# Fitting a minibinder to a nuclear transport factor 2 family protein

How does a small helical protein grip a surface that mixes oily side chains, exposed backbone and scattered charges? It must cover nonpolar patches without crowding them or leaving buried polar groups unpartnered. That is the problem posed by this nuclear transport factor 2 family protein from Bacteroidota.

Target sequence: MWLNGRSSTAPSGTKNSMPWMPSWRKSTNLPKTKNSVYFSAKRQYMETRLMIEAVLDIFIGADERDWDRCLRAFAPTVHLDYTSMAGGQPADLPAAAIVDAWKGFLPRFKATHHQLGNFTVSVKGEEAIVFFYGTATHYFPAGTGGNVWTVVGTYDAKLIQQDGRWKVSMLRLNLKYQDGNLALPELAGAAAS

Starting binder: MKTEEEKRAIILPGIAYFLAFLYKYGMPEEDVIKQFRGSAEKLGLDFEKEKPRLLEEMKKQKR

This is the structural model for those sequences.
Amino acid sequence: MWLNGRSSTAPSGTKNSMPWMPSWRKSTNLPKTKNSVYFSAKRQYMETRLMIEAVLDIFIGADERDWDRCLRAFAPTVHLDYTSMAGGQPADLPAAAIVDAWKGFLPRFKATHHQLGNFTVSVKGEEAIVFFYGTATHYFPAGTGGNVWTVVGTYDAKLIQQDGRWKVSMLRLNLKYQDGNLALPELAGAAAS
Amino acid sequence: MKTEEEKRAIILPGIAYFLAFLYKYGMPEEDVIKQFRGSAEKLGLDFEKEKPRLLEEMKKQKR
């Protein structure tokens, strides 16, 4: 099977290039367009996976306290919309500021876990929207009121391509509900001091 | 690179808003102020001139 070098096609705009693909040497009667459609479909699947991985890197990075992993998944400036939980208006701020703020907040909990799922991807030109569900579980042995605070919602993330990688340039939380010990963030924060 | 006006009118207010959100959820006031100072300094802005904006956002979030 053919894999040609995609040096003539600009990868930053389309991300349709692949360095390697399988060869089908016995497909002598296959139309060239059929082989091209197969490689294009595999490339689109790979790109969709990379977009989802960028979103996963934000939340895995935060939950594992791997702040470099978290930061690298953001574009340098982010449109953040947490108004469904915080009120007010959406904000534009540096990704480094988002990550620094989480770094000052999330480690108060003994463990945090953002379980993500139900991903859908909508591509428009060089941008994409990734929609997903998120259940954020925060654990701290508080001694009263229960040990878990849970935040449930959906997210919309805008992905743009920068330096050959998909980066999150917008993140919106659509809060559905909170449950468990709603005092847990304060109890965990007081114990850390 | 952002102009000084964009830093003061857009970027730093967004940082203040997000820190005030975390303050609502238990981030200690001294940590909020410390991070805001660091952000203002990275932007080349005068922390003492900008601090009232942070305090105002924290009041809006009312713990």

Nothing here has been made or tested; all structures and binding effects are computed. Each round makes replacements in the best design so far and is judged against it. Residues numbered up to 63 below are the binder's, and higher numbers are the target's.

## Round 1

Problem: Is Y25Q+G26Y+Q35R expected to increase affinity?

Solution: No, a decrease is expected. Originally, Tyr25 lies against the target's Met85, Phe105 and Trp149, Gly26's backbone hydrogen-bonds to Arg108, and Gln35 bonds to the backbone of Asp100 and Ala101. The variant cannot be placed reliably. Losing the ring may matter, but any replacement could be responsible.

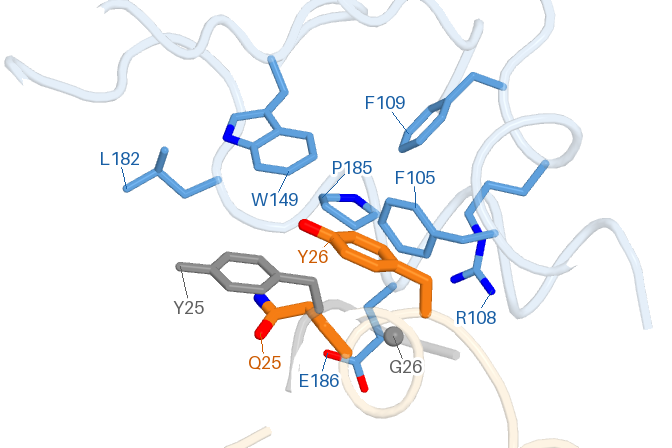
Y25Q+G26Y on the earlier pose near Phe105, Arg108 and Trp149, with old side chains gray, new ones orange and target residues blue. Only one of the repeated predictions is pictured each time, with dashes for its possible hydrogen bonds; the text counts only contacts that most of the models share.

## Round 2

Problem: Does P13M+F21K+Q61K make the binder bind better?

Solution: No, predicted binding worsens. Pro13 has no steady partner, Phe21 meets the target's Tyr82, Met85 and Ala86, and Gln61 hydrogen-bonds to Ala86's backbone. The variant's placement is uncertain, though lysine's charge may suit Phe21's nonpolar surroundings poorly.

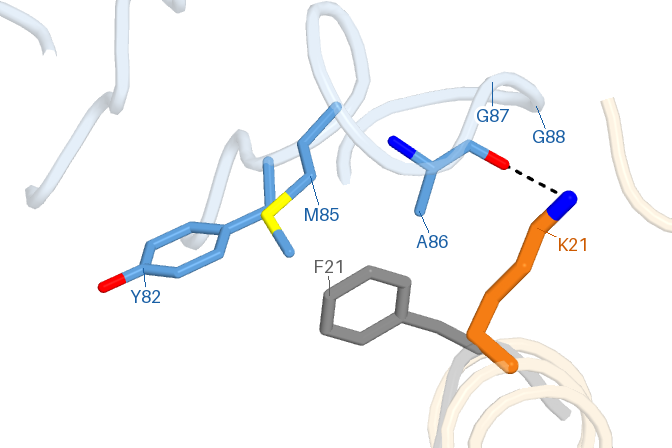
F21K beside the target's Tyr82, Met85 and Ala86.

## Round 3

Problem: Is the Y17F variant a weaker or stronger partner?

Solution: Apparently neither, as modelled. Removing the hydroxyl costs a hydrogen bond to the target's Gly87 backbone. The ring trades Ala91 for Gly87 and Gly88, while Lys24 gains a bond to Met85's backbone, perhaps compensating. The starting design stays.

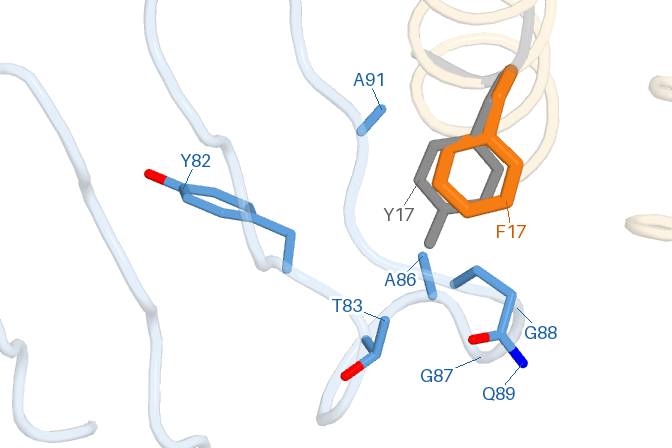
Y17F near the target's Gly87, Gly88 and Ala91.

## Round 4

Problem: Before ordering I10M+I15P+K42E, should we expect it to hurt binding?

Solution: Yes, predicted binding suffers badly. Ile10 only grazes the target's Asp92, but Ile15 covers Leu93, Pro94 and Ala97, and Lys42 forms a salt bridge with Asp100. No dependable complex emerges. Proline could disrupt the first helix, and glutamate could repel Asp100.

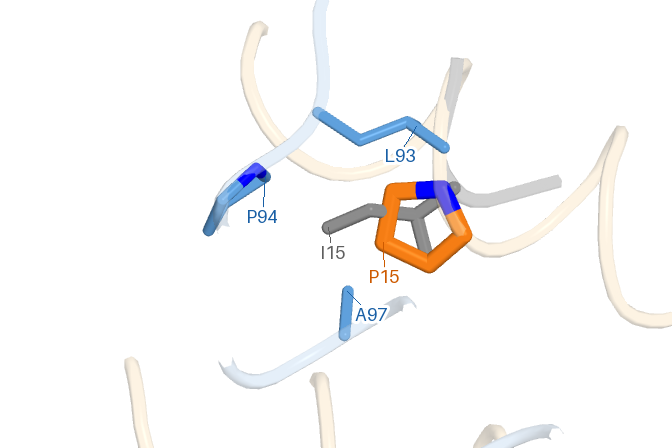
I15P beside the target's Leu93, Pro94 and Ala97.

## Round 5

Problem: Is G14R expected to raise affinity?

Solution: No, a large decrease is expected. Gly14, in the first helix, skims the target's Ala91, Asp92 and Leu93. With arginine, the binder finds no clear position, suggesting that glycine's smallness lets the helix sit close.

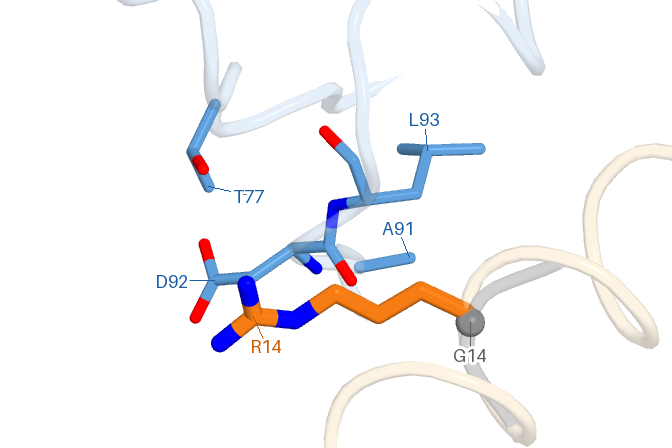
G14R on the earlier pose, near the target's Ala91, Asp92 and Leu93.

## Round 6

Problem: Does G14Y+M27S+P28Q improve binding?

Solution: No, predicted binding is far worse. In the binder's loop, Met27 rests on the target's Gly104 and Pro28 brushes Arg108. The variant's fit is unresolved. Crowding at position 14 is again plausible, although the loop replacements may contribute.

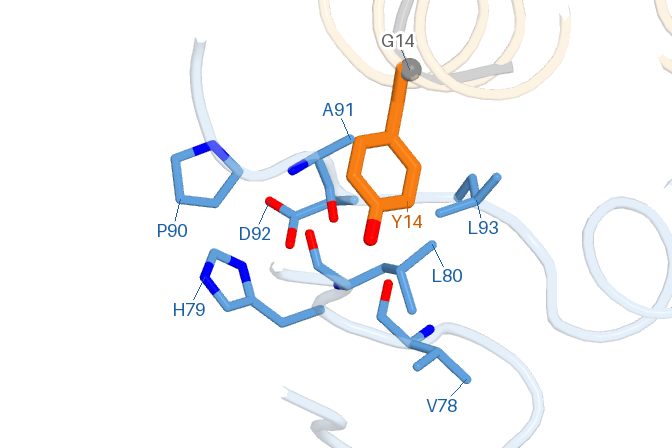
G14Y on the earlier pose, near the target's Leu80, Ala91 and Leu93.

## Round 7

Problem: Is Y17M+F18V+F21I a weaker or stronger partner?

Solution: Much weaker, the prediction suggests, with no trustworthy arrangement. The first helix loses three rings, including Phe18, which nestles among the target's Leu80, Leu93, Ile98, Ala101 and Trp102. Valine may be too short there, and both valine and isoleucine branch near the backbone, which helices tend to dislike.

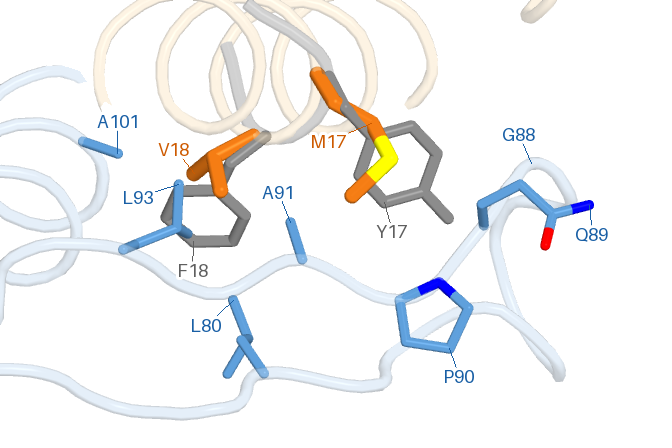
Y17M+F18V near the target's Leu80, Gln89 and Leu93.

## Round 8

Problem: Would G14S+F18E+M27I hurt binding if we ordered it?

Solution: Yes, severely, by prediction. The variant has no settled placement. Glutamate probably fares poorly in Phe18's oily pocket, and even serine might crowd position 14, but neither is isolated from the Met27 replacement.

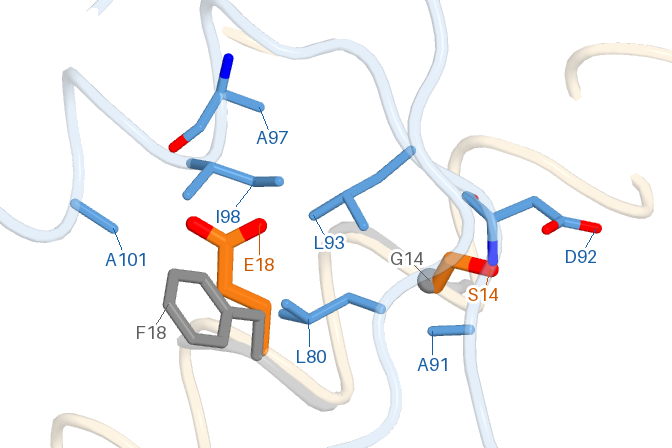
G14S+F18E on the earlier pose, near the target's Leu80, Leu93 and Ile98.

## Round 9

Problem: Is F21G+G38A+Q61Y expected to increase affinity?

Solution: Yes, an increase is expected, and all three carry forward. Gly21 gives up Phe21's contacts, merely brushing the target's Ala86. Tyr61 keeps the hydrogen bond to Ala86's backbone and adds one to Gly88's. Ala38 has no steady partner but may stabilize the second helix.

Elsewhere, Lys24 and Tyr25 gain bonds to Met85's backbone, Tyr17 exchanges its Gly87 bond for contact with Gln89, and Phe18 leaves Trp102. Removing the ring may let the helix resettle, though the credit is shared.

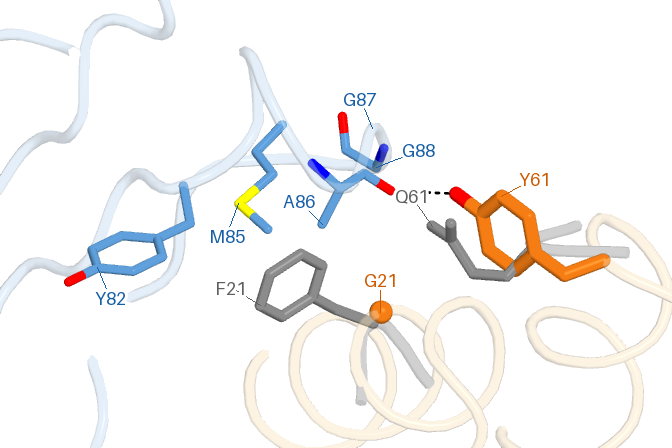
F21G+Q61Y near the target's Met85, Ala86 and Gly88.

## Round 10

Problem: Does L19H make the binder bind better?

Solution: No, modelled binding falls sharply, and the placement becomes doubtful. Leu19's light touch on the target's Ala101 does not explain this. Perhaps leucine supports the binder's own fold better than polar histidine can.

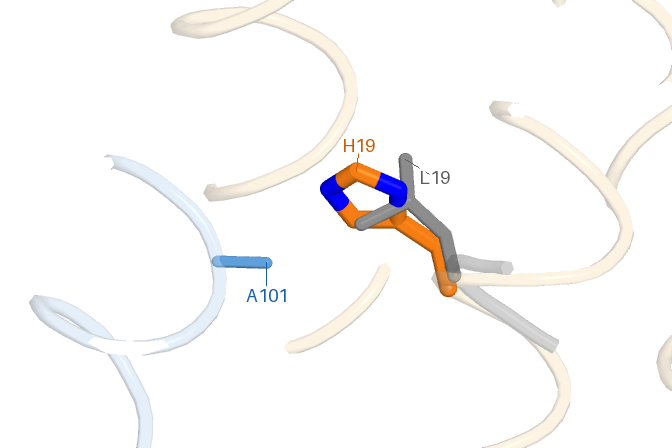
L19H near the target's Ala101.

## Round 11

Problem: Is the F18L variant a weaker or stronger partner?

Solution: Stronger, according to the prediction, so Leu18 is kept. It retains the target's Leu93, Ile98 and Ala101 but loses Leu80, while Ile15 loses Leu93 and Pro94. Lost contacts cannot explain a gain. Leucine may simply fit more comfortably, being nonpolar, smaller than phenylalanine and longer than valine.

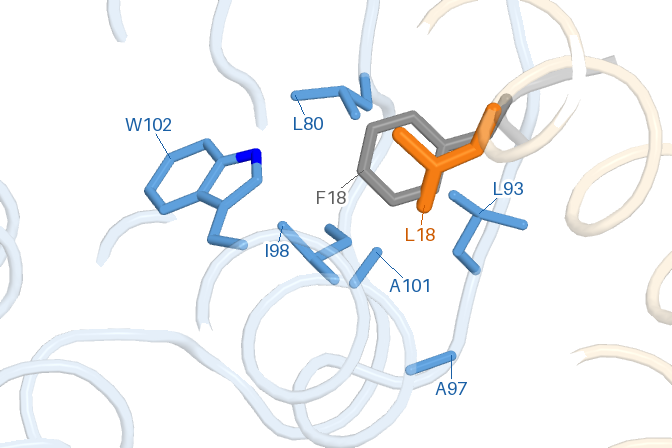
F18L among the target's Leu80, Leu93, Ile98 and Ala101.

## Round 12

Problem: Before L22A goes on the order sheet, does it hurt binding?

Solution: Yes, predicted binding suffers greatly. Leu22, in the first helix, covers the target's Ala101 and Phe105. The alanine variant cannot be positioned with confidence, probably because a methyl group leaves that nonpolar patch unfilled.

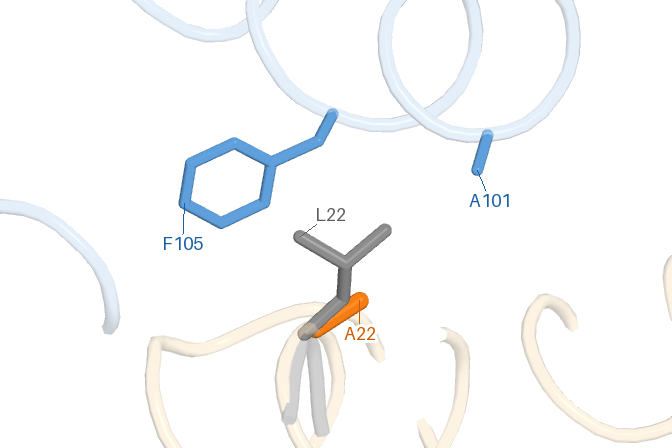
L22A on the earlier pose, beside the target's Ala101 and Phe105.

## Round 13

Problem: Is K42L expected to increase affinity?

Solution: No, a decrease is expected. At this stage Lys42, in the second helix, has no steady target contact, and neither does leucine, so contacts offer no explanation. Its earlier salt bridge suggests that attraction to the target's Asp100 may still help.

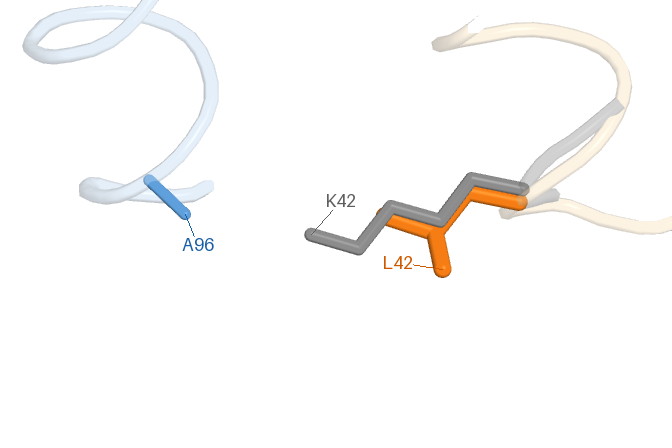
K42L near the target's Ala96.

## Round 14

Problem: Does I10E+Y17F+A20V improve binding?

Solution: Yes, predicted binding rises greatly, and all three are kept. Phe17 lies against the target's Gly88 as well as Gln89, while Glu10 and Val20 lack steady partners. Leu43 reaches Pro94 and Arg63 forms a salt bridge with Glu186, although Met27 leaves Gly104 and Tyr61 loses its backbone bonds.

Y17F alone was neutral in the starting design, so the gain may depend on its companions or on the intervening changes.

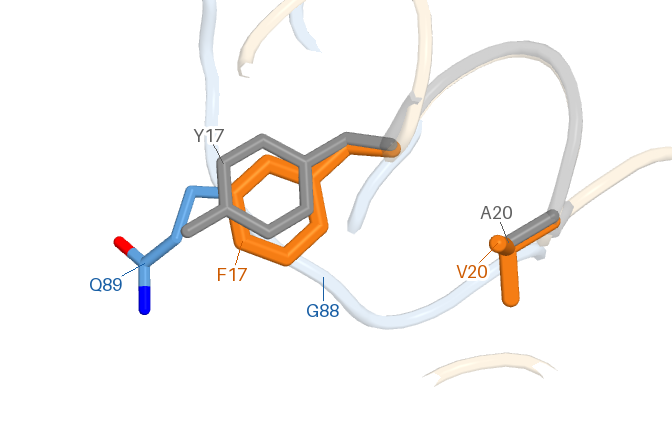
Y17F+A20V near the target's Gly88 and Gln89.

## Round 15

Problem: Is I11V+L22Y+G26L a weaker or stronger partner?

Solution: Far weaker, as computed, with no reliable pose. Valine shortens the side chain meeting the target's Pro94, tyrosine may overfill Leu22's space beside Phe105, and leucine may strain the loop where Gly26 bonds to Arg108. These effects cannot be separated.

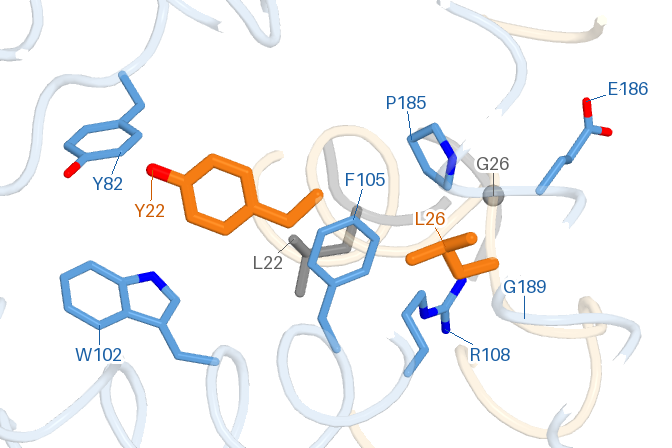
L22Y+G26L on the earlier pose, near the target's Phe105, Arg108 and Pro185.

## Round 16

Problem: Should we expect A9E+P13M+F17W to hurt binding?

Solution: No, it is predicted to be essentially neutral, and is not adopted. Positions 9 and 13 have no steady partners before or after. Trp17 meets the target's Gly88 and Gln89 just as Phe17 does, and Leu43 loses Pro94. The larger ring apparently adds little.

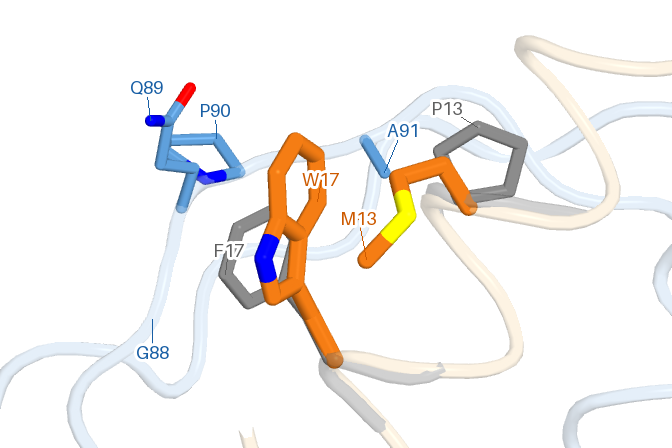
P13M+F17W near the target's Gly88, Gln89 and Pro90.

## What this target wants

The best design comes from round 14 and carries I10E+Y17F+F18L+A20V+F21G+G38A+Q61Y. Its interface is confidently modelled, and its predicted binding far exceeds the starting design's.

Final binder: MKTEEEKRAEILPGIAFLLVGLYKYGMPEEDVIKQFRASAEKLGLDFEKEKPRLLEEMKKYKR

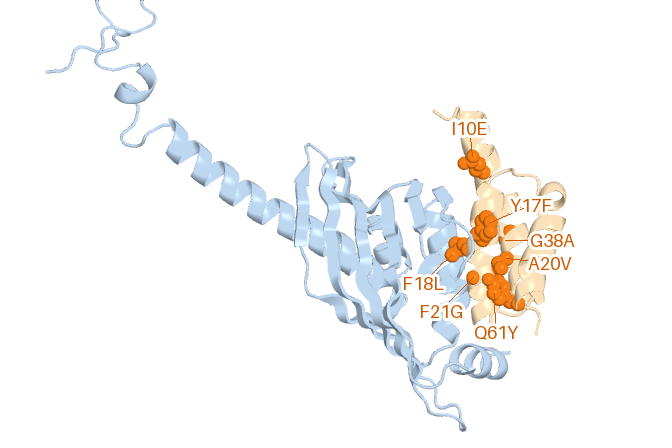
The final complex, with the target pale blue, the binder pale orange and changed side chains as orange spheres.

The predictions favor a first helix with a closely fitted nonpolar face. Leu18 meets the target's Leu93, Ile98 and Ala101, Leu22 covers Ala101 and Phe105, and Ile11 and Ile15 meet Pro94 and Ala97, respectively. An aromatic ring at 17 lies along Gly88 and Gln89, while Tyr25 contacts Met85, Phe105 and Trp149. Glycine appears best at 14 and is accommodated at 21.

Polar contacts surround this face. Lys24 and Tyr25 hydrogen-bond to the target's Met85 backbone, Tyr25 also to Gln178, Gly26 to Arg108, and Gln35 to Asp100's backbone. Positive charges at 42 and 63 pair with Asp100 and Glu186.

The predictions argue against arginine at 14, histidine at 19, alanine at 22 and leucine at 42. Less certainly, since they appear only in combinations, they disfavor other side chains at 14, proline at 15, valine or glutamate at 18, and bulk at 26. At this site, they favor a side chain that fits over one that simply touches more.